Antibody swaps against a DUF1844 protein

The target was a DUF1844 domain-containing protein from an unclassified member of Candidatus Omnitrophota, and the sequence used may be just one domain of it. Its site spanned a helical stretch from A13 to M25, another from F70 to R81, and loop residues including T5 to E9, E29, L30 and R38.

Target sequence: MVEETGLPEPTFAAFLSSLSMQAMMALGELPIPGTNQRREDLEQARYLIDTLGLLQQKTQGNLTPEESQFLENALYELRMRYTQRLQASIPPPPGEPRR

The binder was an antibody Fv, numbered sequentially along each chain.

Starting design: VH: QVQLVQSGAEVKKPGSSVKVSCKASGGLSDPEFISWVRQAPGQGLEWMGWILTVFREANYAQKFQGRVIITADESSNTAYMELNSLKSEDTAVYYCAKLDFLLDLSLGAIYLLGMDIWGQGTMVTVSS VL: DIVLTQTPLSLPVSLGDQASISCRSSQSLVYSGGGSLLHWYLQKPGQSPKLLIYKASNRASGVPDRFSGSGSGTDFTLKISRVEAEDLGVYFCSQTLSFDDITFGAGTKLELK

Backbone model:
Amino acid sequence: MVEETGLPEPTFAAFLSSLSMQAMMALGELPIPGTNQRREDLEQARYLIDTLGLLQQKTQGNLTPEESQFLENALYELRMRYTQRLQASIPPPPGEPRR
Amino acid sequence: QVQLVQSGAEVKKPGSSVKVSCKASGGLSDPEFISWVRQAPGQGLEWMGWILTVFREANYAQKFQGRVIITADESSNTAYMELNSLKSEDTAVYYCAKLDFLLDLSLGAIYLLGMDIWGQGTMVTVSS
Amino acid sequence: DIVLTQTPLSLPVSLGDQASISCRSSQSLVYSGGGSLLHWYLQKPGQSPKLLIYKASNRASGVPDRFSGSGSGTDFTLKISRVEAEDLGVYFCSQTLSFDDITFGAGTKLELK
């Protein structure tokens, strides 16, 4: 017996959006689903960002201009936020005020 | 808590373009889905597309593909919808709305939910 | 494309009546989490739409308990147990199962007899 499901046809946009949002969650930029809490996990964030970078490399020449632009934008934004979060996690040098 | 405030009414000639703004009071620094929906006088609701903001990823309804451009500007906390090659049947109220989502970690999937916060609407009249 | 068919298109009522509005989907709206990605909106005259019900049966914040949604898969119902004047307007169902093809029903106008 086959149960009827309404699962939509998978799209590359949905897949990339999911990975990008998981990276944002790992950066502490989104709440953990089902909670109001945000948790920064920079190792997970880097892994997800590197995975998106690998996808960009492996899909080179096979993306629409829109898909390629999205992936470029996502990587740029995620990498910038990762760097900002990493710098904020490093204690300032002795004698400098903490910001 | 987020409020969406849209630009004012516009009167346009056929063949021209319109660009409607939607300013988010809570900012656009977090990734959010901002959806655009129109309603011709006396008619139903018609989805035009959405943008996943900080990543500037836009998706369009097939009917509007090639005529609509949806963008977002984080520095001004504003999303935009531009509709080109206007015709009289494009006369409508244009709404922006925040489209909720569910991130399912067990499947690594994202699902769209309802539009729970709407702008006040922008009337666009296309007449010669 | 997922087509949503609402019935009736016009529903005349007296205040205090029970009202029932149907939405039928051309394909199942069940998602991997087991619920259905069907939502209900009310648009009062001169106002923006307002979300009433999400995922078939969940009331949005601030929505009175006289509104209830039911159904799964392809057949959905919105019920109003006792119609009040502020409930008059046009009700739309909408689906978000399609990530890039959100659609609405044609609407049901709830109006006084």

All structures and binding outcomes here were computed, and none was measured. Each variant was made from the best design so far, called the working design, and compared with it.

1. Heavy-chain D30E was expected to make little difference to binding. In CDR-H1, the aspartate formed a salt bridge with target R38 but lay near the like-charged target E29. The longer glutamate kept the bridge and avoided that close approach, with no evident benefit. The starting design stayed in place.

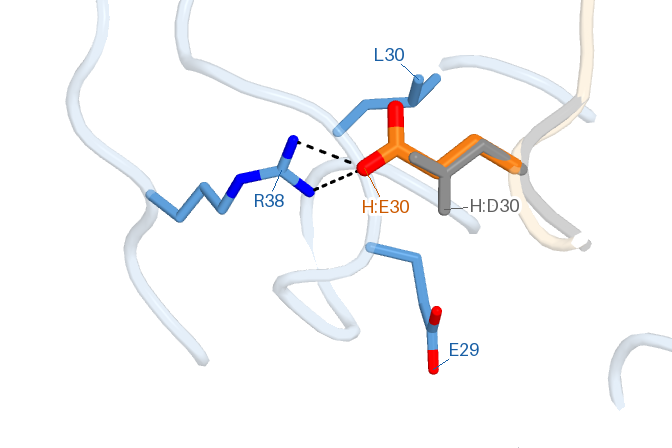
Heavy-chain D30E is shown near target E29, L30 and R38, with the old side chain gray, the new one orange and target residues blue. These views use one predicted model apiece and draw its polar contacts as dashes; the discussion ignores those that don't recur across predictions.

2. Together, heavy-chain F101M and light-chain Y31K were expected to hurt. Methionine in CDR-H3 still lay against target M21, as phenylalanine had, and lysine in CDR-L1 only grazed target L7, like the tyrosine before it. These similar contacts did not explain the decline or show which swap caused it. Both were dropped.

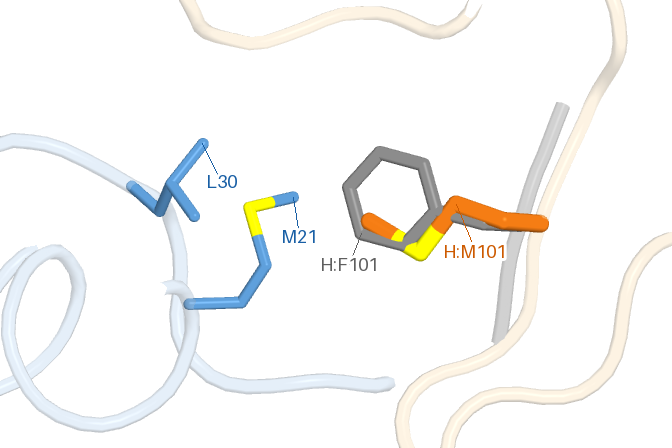
Heavy-chain F101M is shown with target M21 and L30.

3. Light-chain L97W was expected to help. Leucine at this CDR-L3 position rested on target P8, whereas tryptophan covered both L7 and P8. Its broad ring probably buried more of this nonpolar patch on the target's N-terminal loop. The swap entered the working design.

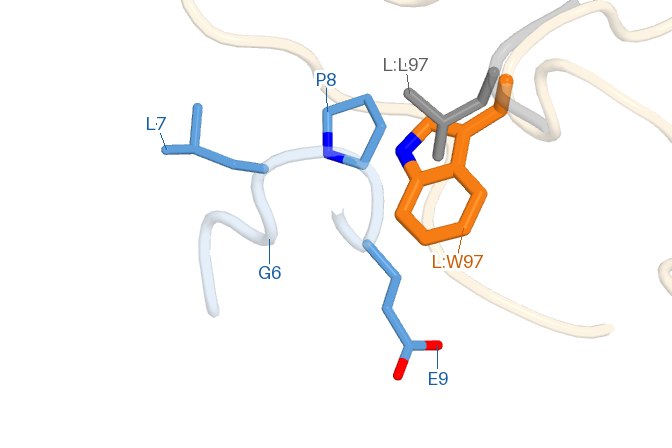
Light-chain L97W is shown beside target G6, L7, P8 and E9.

4. With light-chain V30Y, predicted binding stayed about level. The CDR-L1 valine had only brushed target G6 and P8. Tyrosine settled against G6, and light-chain S32 gained a backbone-to-backbone hydrogen bond with that glycine. These added contacts brought no clear advantage, so valine remained.

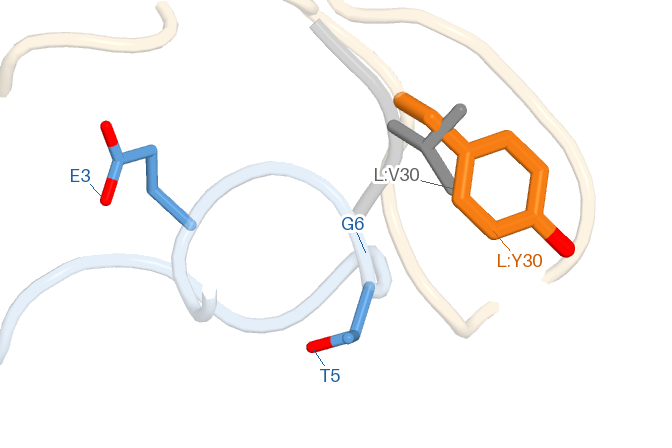
Light-chain V30Y is shown with target E3, T5 and G6.

5. Light-chain F99W was expected neither to help nor to hurt. Phenylalanine in CDR-L3 lay across target A13, A14 and S17, and tryptophan kept only A14 and S17. Elsewhere, heavy-chain R56 and A109 gained hydrogen bonds to the target while heavy-chain Y111 lost target P8. Gains and losses may have balanced, and the swap was not kept.

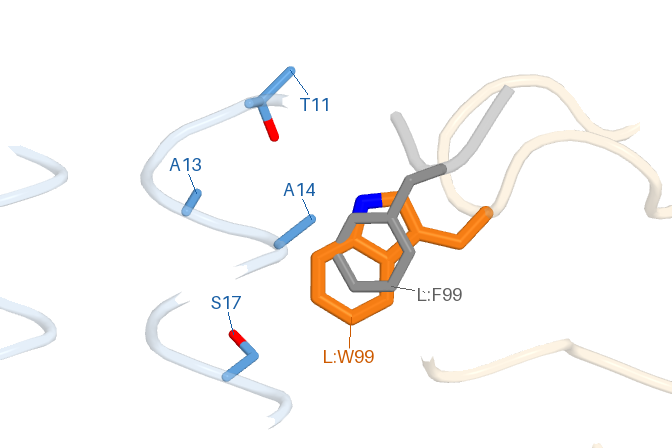
Light-chain F99W is shown with target T11, A13, A14 and S17.

6. Heavy-chain F101I was expected to hurt binding. The phenylalanine ring had pressed against target M21, which isoleucine scarcely reached. Methionine often sits well against an aromatic face, and the shorter, branched side chain probably could not supply that fit despite being hydrophobic. F101 stayed.

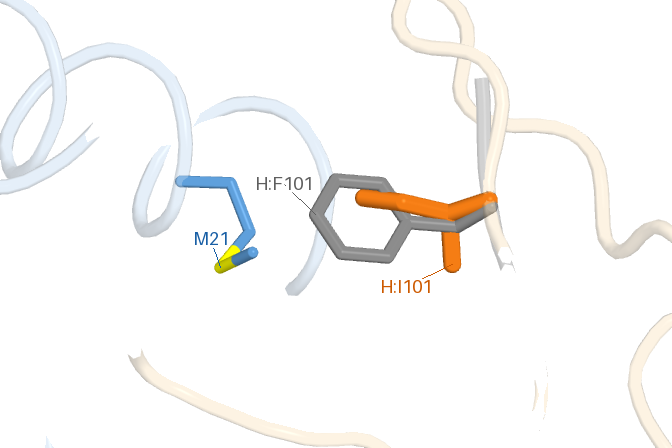
Heavy-chain F101I is shown next to target M21.

7. The prediction for heavy-chain A109Y was that it would help. Alanine in CDR-H3 had made only glancing contact with target S18. Tyrosine reached target P8 and A14, and its backbone hydrogen-bonded to S18, while heavy-chain I110 gained contact with target S17 and M21. The ring plausibly filled space between the target's loop and helix. It joined light-chain W97 in the working design.

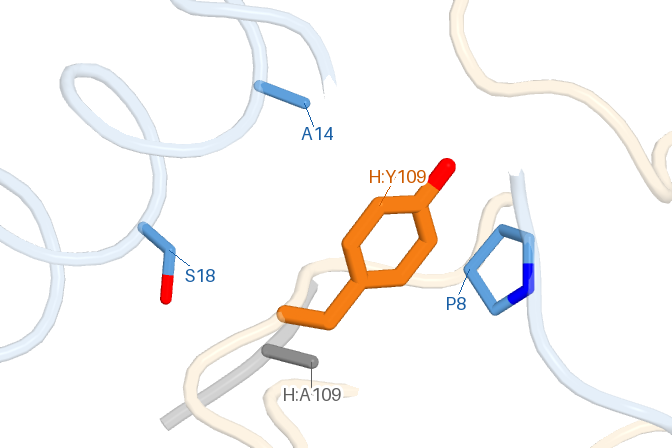
Heavy-chain A109Y is shown among target P8, A14 and S18.

8. Heavy-chain D30E, tried in this updated background, was again expected to have little effect. Here the aspartate sat near target E29 without a salt bridge, and glutamate formed one with target R38. Even that more favorable pairing left the outcome level, perhaps because water competes for such charges. D30 was retained.

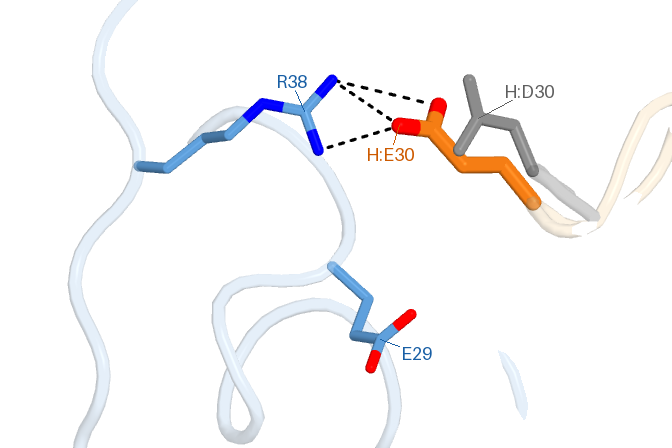
Heavy-chain D30E is shown with target E29 and R38.

9. Heavy-chain F101I was also revisited and was once more expected to hurt. Where phenylalanine met target M21, isoleucine now had no consistent contact with the target at all. The same result in both backgrounds suggested that this position needed the ring's reach. The working design was unchanged.

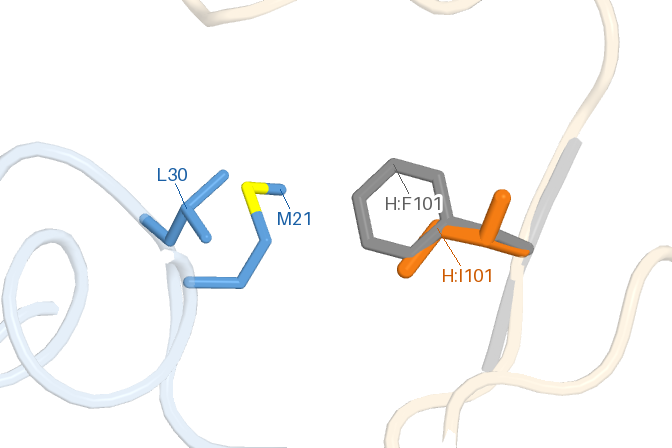
Heavy-chain F101I is shown with target M21 and L30.

10. Heavy-chain F55Y was expected to hurt. This CDR-H2 phenylalanine nestled among target S20, M21, M24, F70, A74, E77 and L78. Tyrosine added a hydrogen bond to the backbone of target S20 but lost L78, and the salt bridge from heavy-chain E74 to target R81 disappeared. The new bond probably did not repay the cost of fitting a hydroxyl into a largely nonpolar pocket. The swap was discarded.

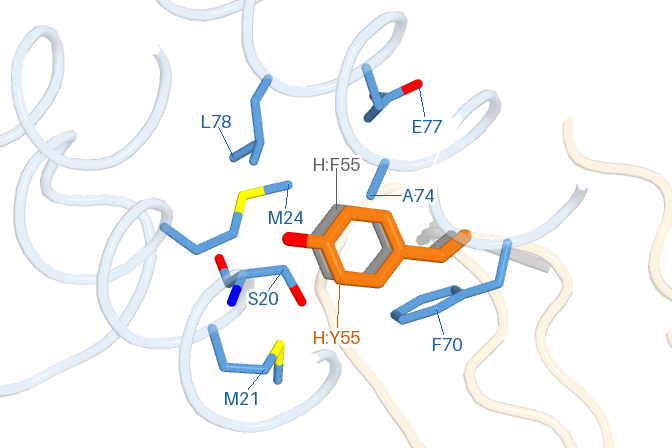
Heavy-chain F55Y is shown amid target S20, M21, M24, F70, A74, E77 and L78.

11. No real change in binding was expected from heavy-chain G108N. The CDR-H3 glycine had hydrogen-bonded through its backbone to target S18. Asparagine instead touched target F15 and hydrogen-bonded to target Q22, while heavy-chain L103, L105 and I110 each gave up a contact. This looked like an even trade, and glycine stayed.

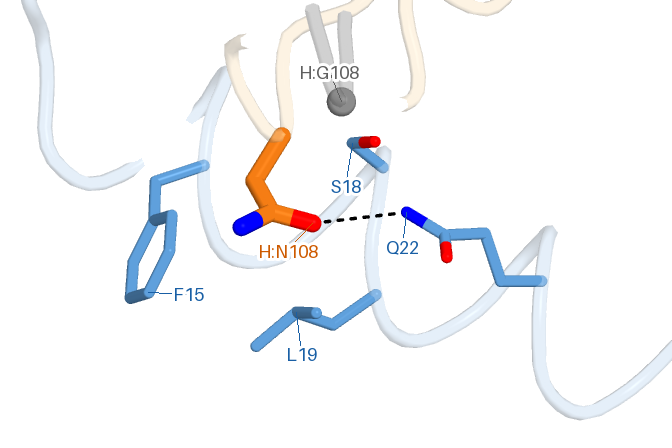
Heavy-chain G108N is shown with target F15, S18, L19 and Q22.

12. Heavy-chain E57H and G108K, made together, were expected to help. In CDR-H2, histidine kept the glutamate's contact with target F70 but not its hydrogen bond to target S17, and heavy-chain L52 also came to rest on F70. Lysine exchanged the glycine's backbone bond to target S18 for contact with target F15. Better packing around these aromatic residues may have contributed, though asparagine had reached F15 without benefit. Neither swap could be credited alone, and both were carried forward.

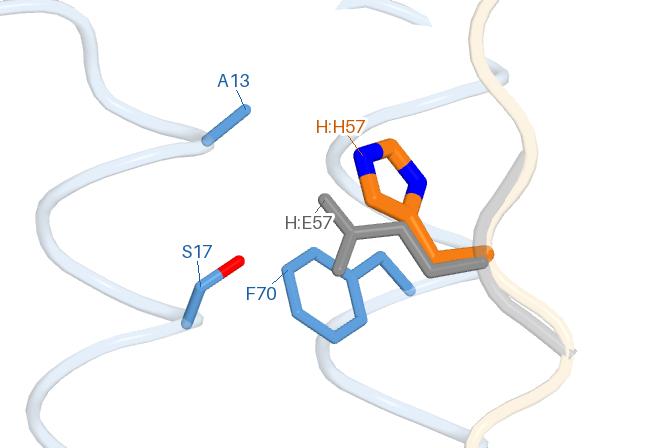
Heavy-chain E57H is shown with target A13, S17 and F70.

13. The pairing of heavy-chain H57K and Y109A was expected to hurt badly. Lysine still touched target F70, as histidine had. Alanine kept the backbone bond to target S18 but lost the tyrosine's contacts with target P8 and A14. Variant 7 made the missing ring a likely contributor, although the lysine's share was unknown, and heavy-chain E74 also lost its bridge to target R81. Neither swap was kept.

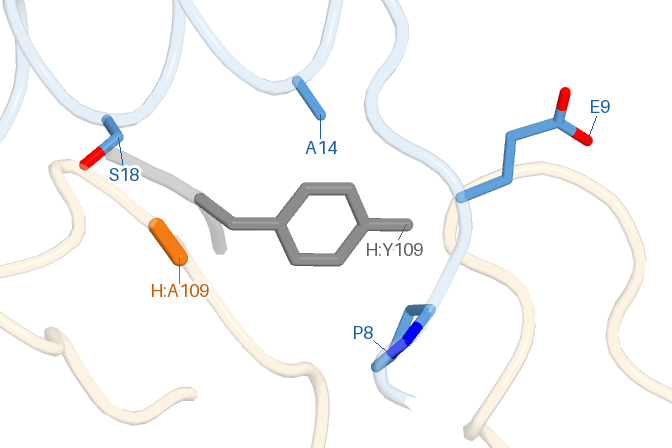
Heavy-chain Y109A is shown with target P8, E9, A14 and S18.

14. For heavy-chain D30Y, the expected effect was negligible. Tyrosine leaned on target E29, removing both the aspartate's repulsion with that residue and its salt bridge to target R38. As with glutamate, the position seemed tolerant of change, and evidently did not require a charge. The working design kept D30.

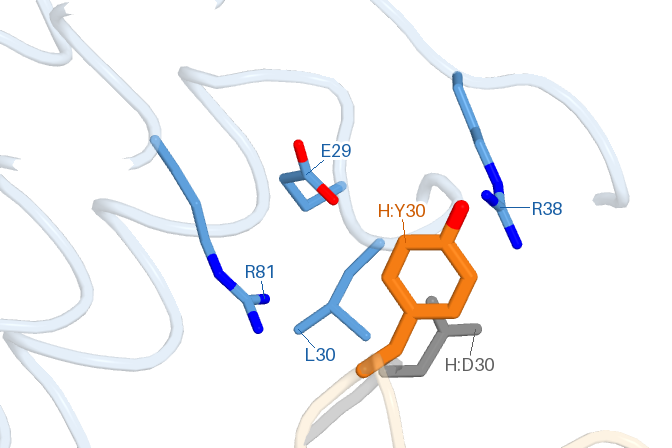
Heavy-chain D30Y is shown with target E29, L30, R38 and R81.

15. Heavy-chain Y111W left predicted binding much as it was. Both rings at this CDR-H3 position lay against target P8. Light-chain W97 gained contact with target L7, but heavy-chain L107 lost P8 and light-chain S32 lost its bond to target G6. The larger ring seemed only to redistribute contacts, so Y111 remained.

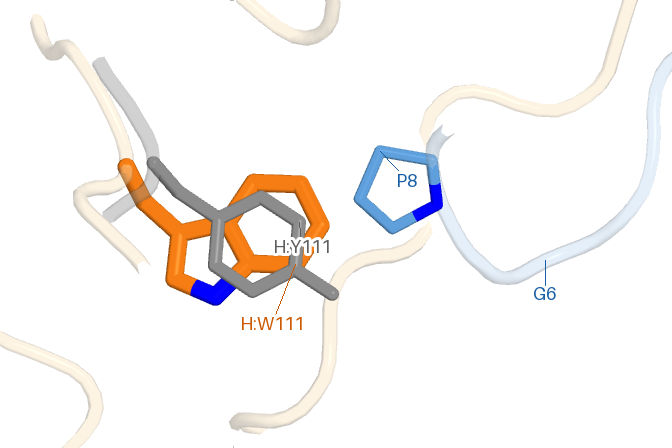
Heavy-chain Y111W is shown beside target G6 and P8.

16. Heavy-chain F55W combined with H57V was expected to hurt. Tryptophan gained packing against target M21 and N73 but lost the phenylalanine's contacts with target E77 and L78. Valine, like histidine, touched target F70, though heavy-chain L52 no longer did. The bulkier ring may have fitted the pocket poorly, but its effect could not be separated from the valine's. Both were set aside.

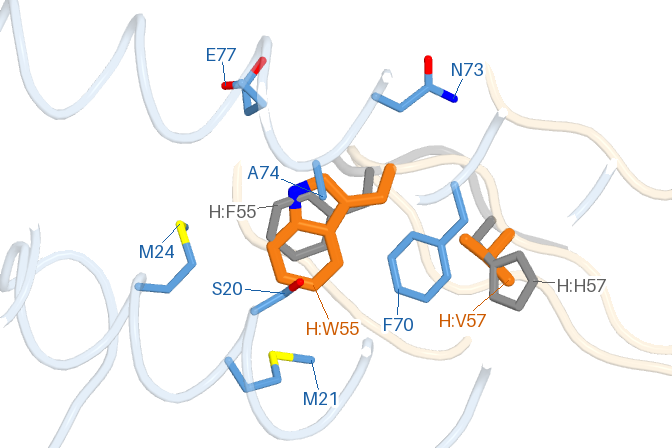
Heavy-chain F55W and H57V are shown with target S20, M21, M24, F70, N73, A74 and E77.

17. Heavy-chain F55N was expected to hurt severely. Asparagine held on to target F70 and A74, kept the backbone bond to target N73 and added a hydrogen bond to target S17. However, it lost the phenylalanine's contacts with target S20, M24, E77 and L78. The small polar side chain probably left much of the pocket unfilled, and F55 was retained.

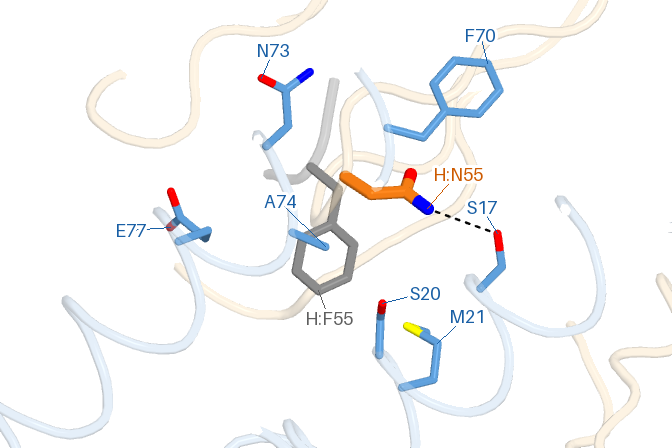
Heavy-chain F55N is shown with target S17, S20, M21, F70, N73, A74 and E77.

The best design overall was variant 12, which carried light-chain L97W and heavy-chain E57H, G108K and A109Y. It was predicted to bind far better than the starting design, and its modelled interface was a confident one.

Final design: VH: QVQLVQSGAEVKKPGSSVKVSCKASGGLSDPEFISWVRQAPGQGLEWMGWILTVFRHANYAQKFQGRVIITADESSNTAYMELNSLKSEDTAVYYCAKLDFLLDLSLKYIYLLGMDIWGQGTMVTVSS VL: DIVLTQTPLSLPVSLGDQASISCRSSQSLVYSGGGSLLHWYLQKPGQSPKLLIYKASNRASGVPDRFSGSGSGTDFTLKISRVEAEDLGVYFCSQTWSFDDITFGAGTKLELK

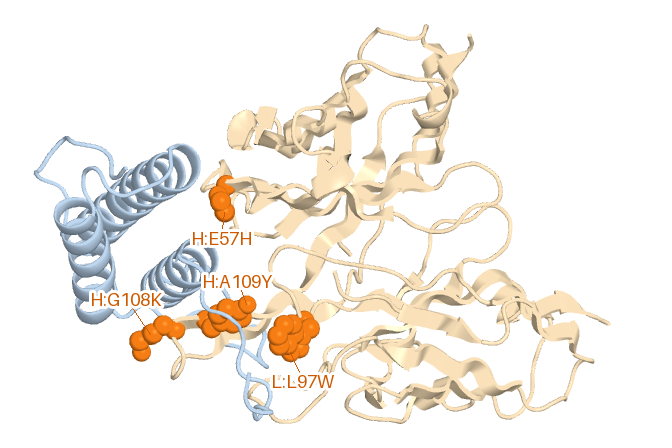
The whole final complex is shown with the target pale blue, the binder pale orange and the side chains that differ from the start as orange spheres.

On the target's helices, the predictions favored well-fitted nonpolar rings. Heavy-chain position 55 did best with phenylalanine in the pocket lined by target M24, F70, A74 and L78, and heavy-chain 101 with phenylalanine against target M21. Heavy-chain P31, L52, L103 and I110 supplied surrounding packing, though they were never varied. Heavy-chain H57 by target F70 and K108 by target F15 were favored as a pair.

Near the target's N-terminal loop, the predictions favored tyrosine at heavy-chain 109, spanning target P8 and A14. They also favored tryptophan at light-chain 97, although its contacts with target L7 and P8 did not persist in the final model. Larger rings at light-chain 30 and 99 or heavy-chain 111 offered no expected gain, nor did the changes at heavy-chain 30.

The predictions argued against a hydroxyl or a small polar side chain at heavy-chain 55, isoleucine at 101 and a return to alanine at 109. Tryptophan at heavy-chain 55 and methionine at 101 were also suspect, though each was tried only alongside another swap. Above all, they favored keeping nonpolar packing intact over trading it for an extra hydrogen bond.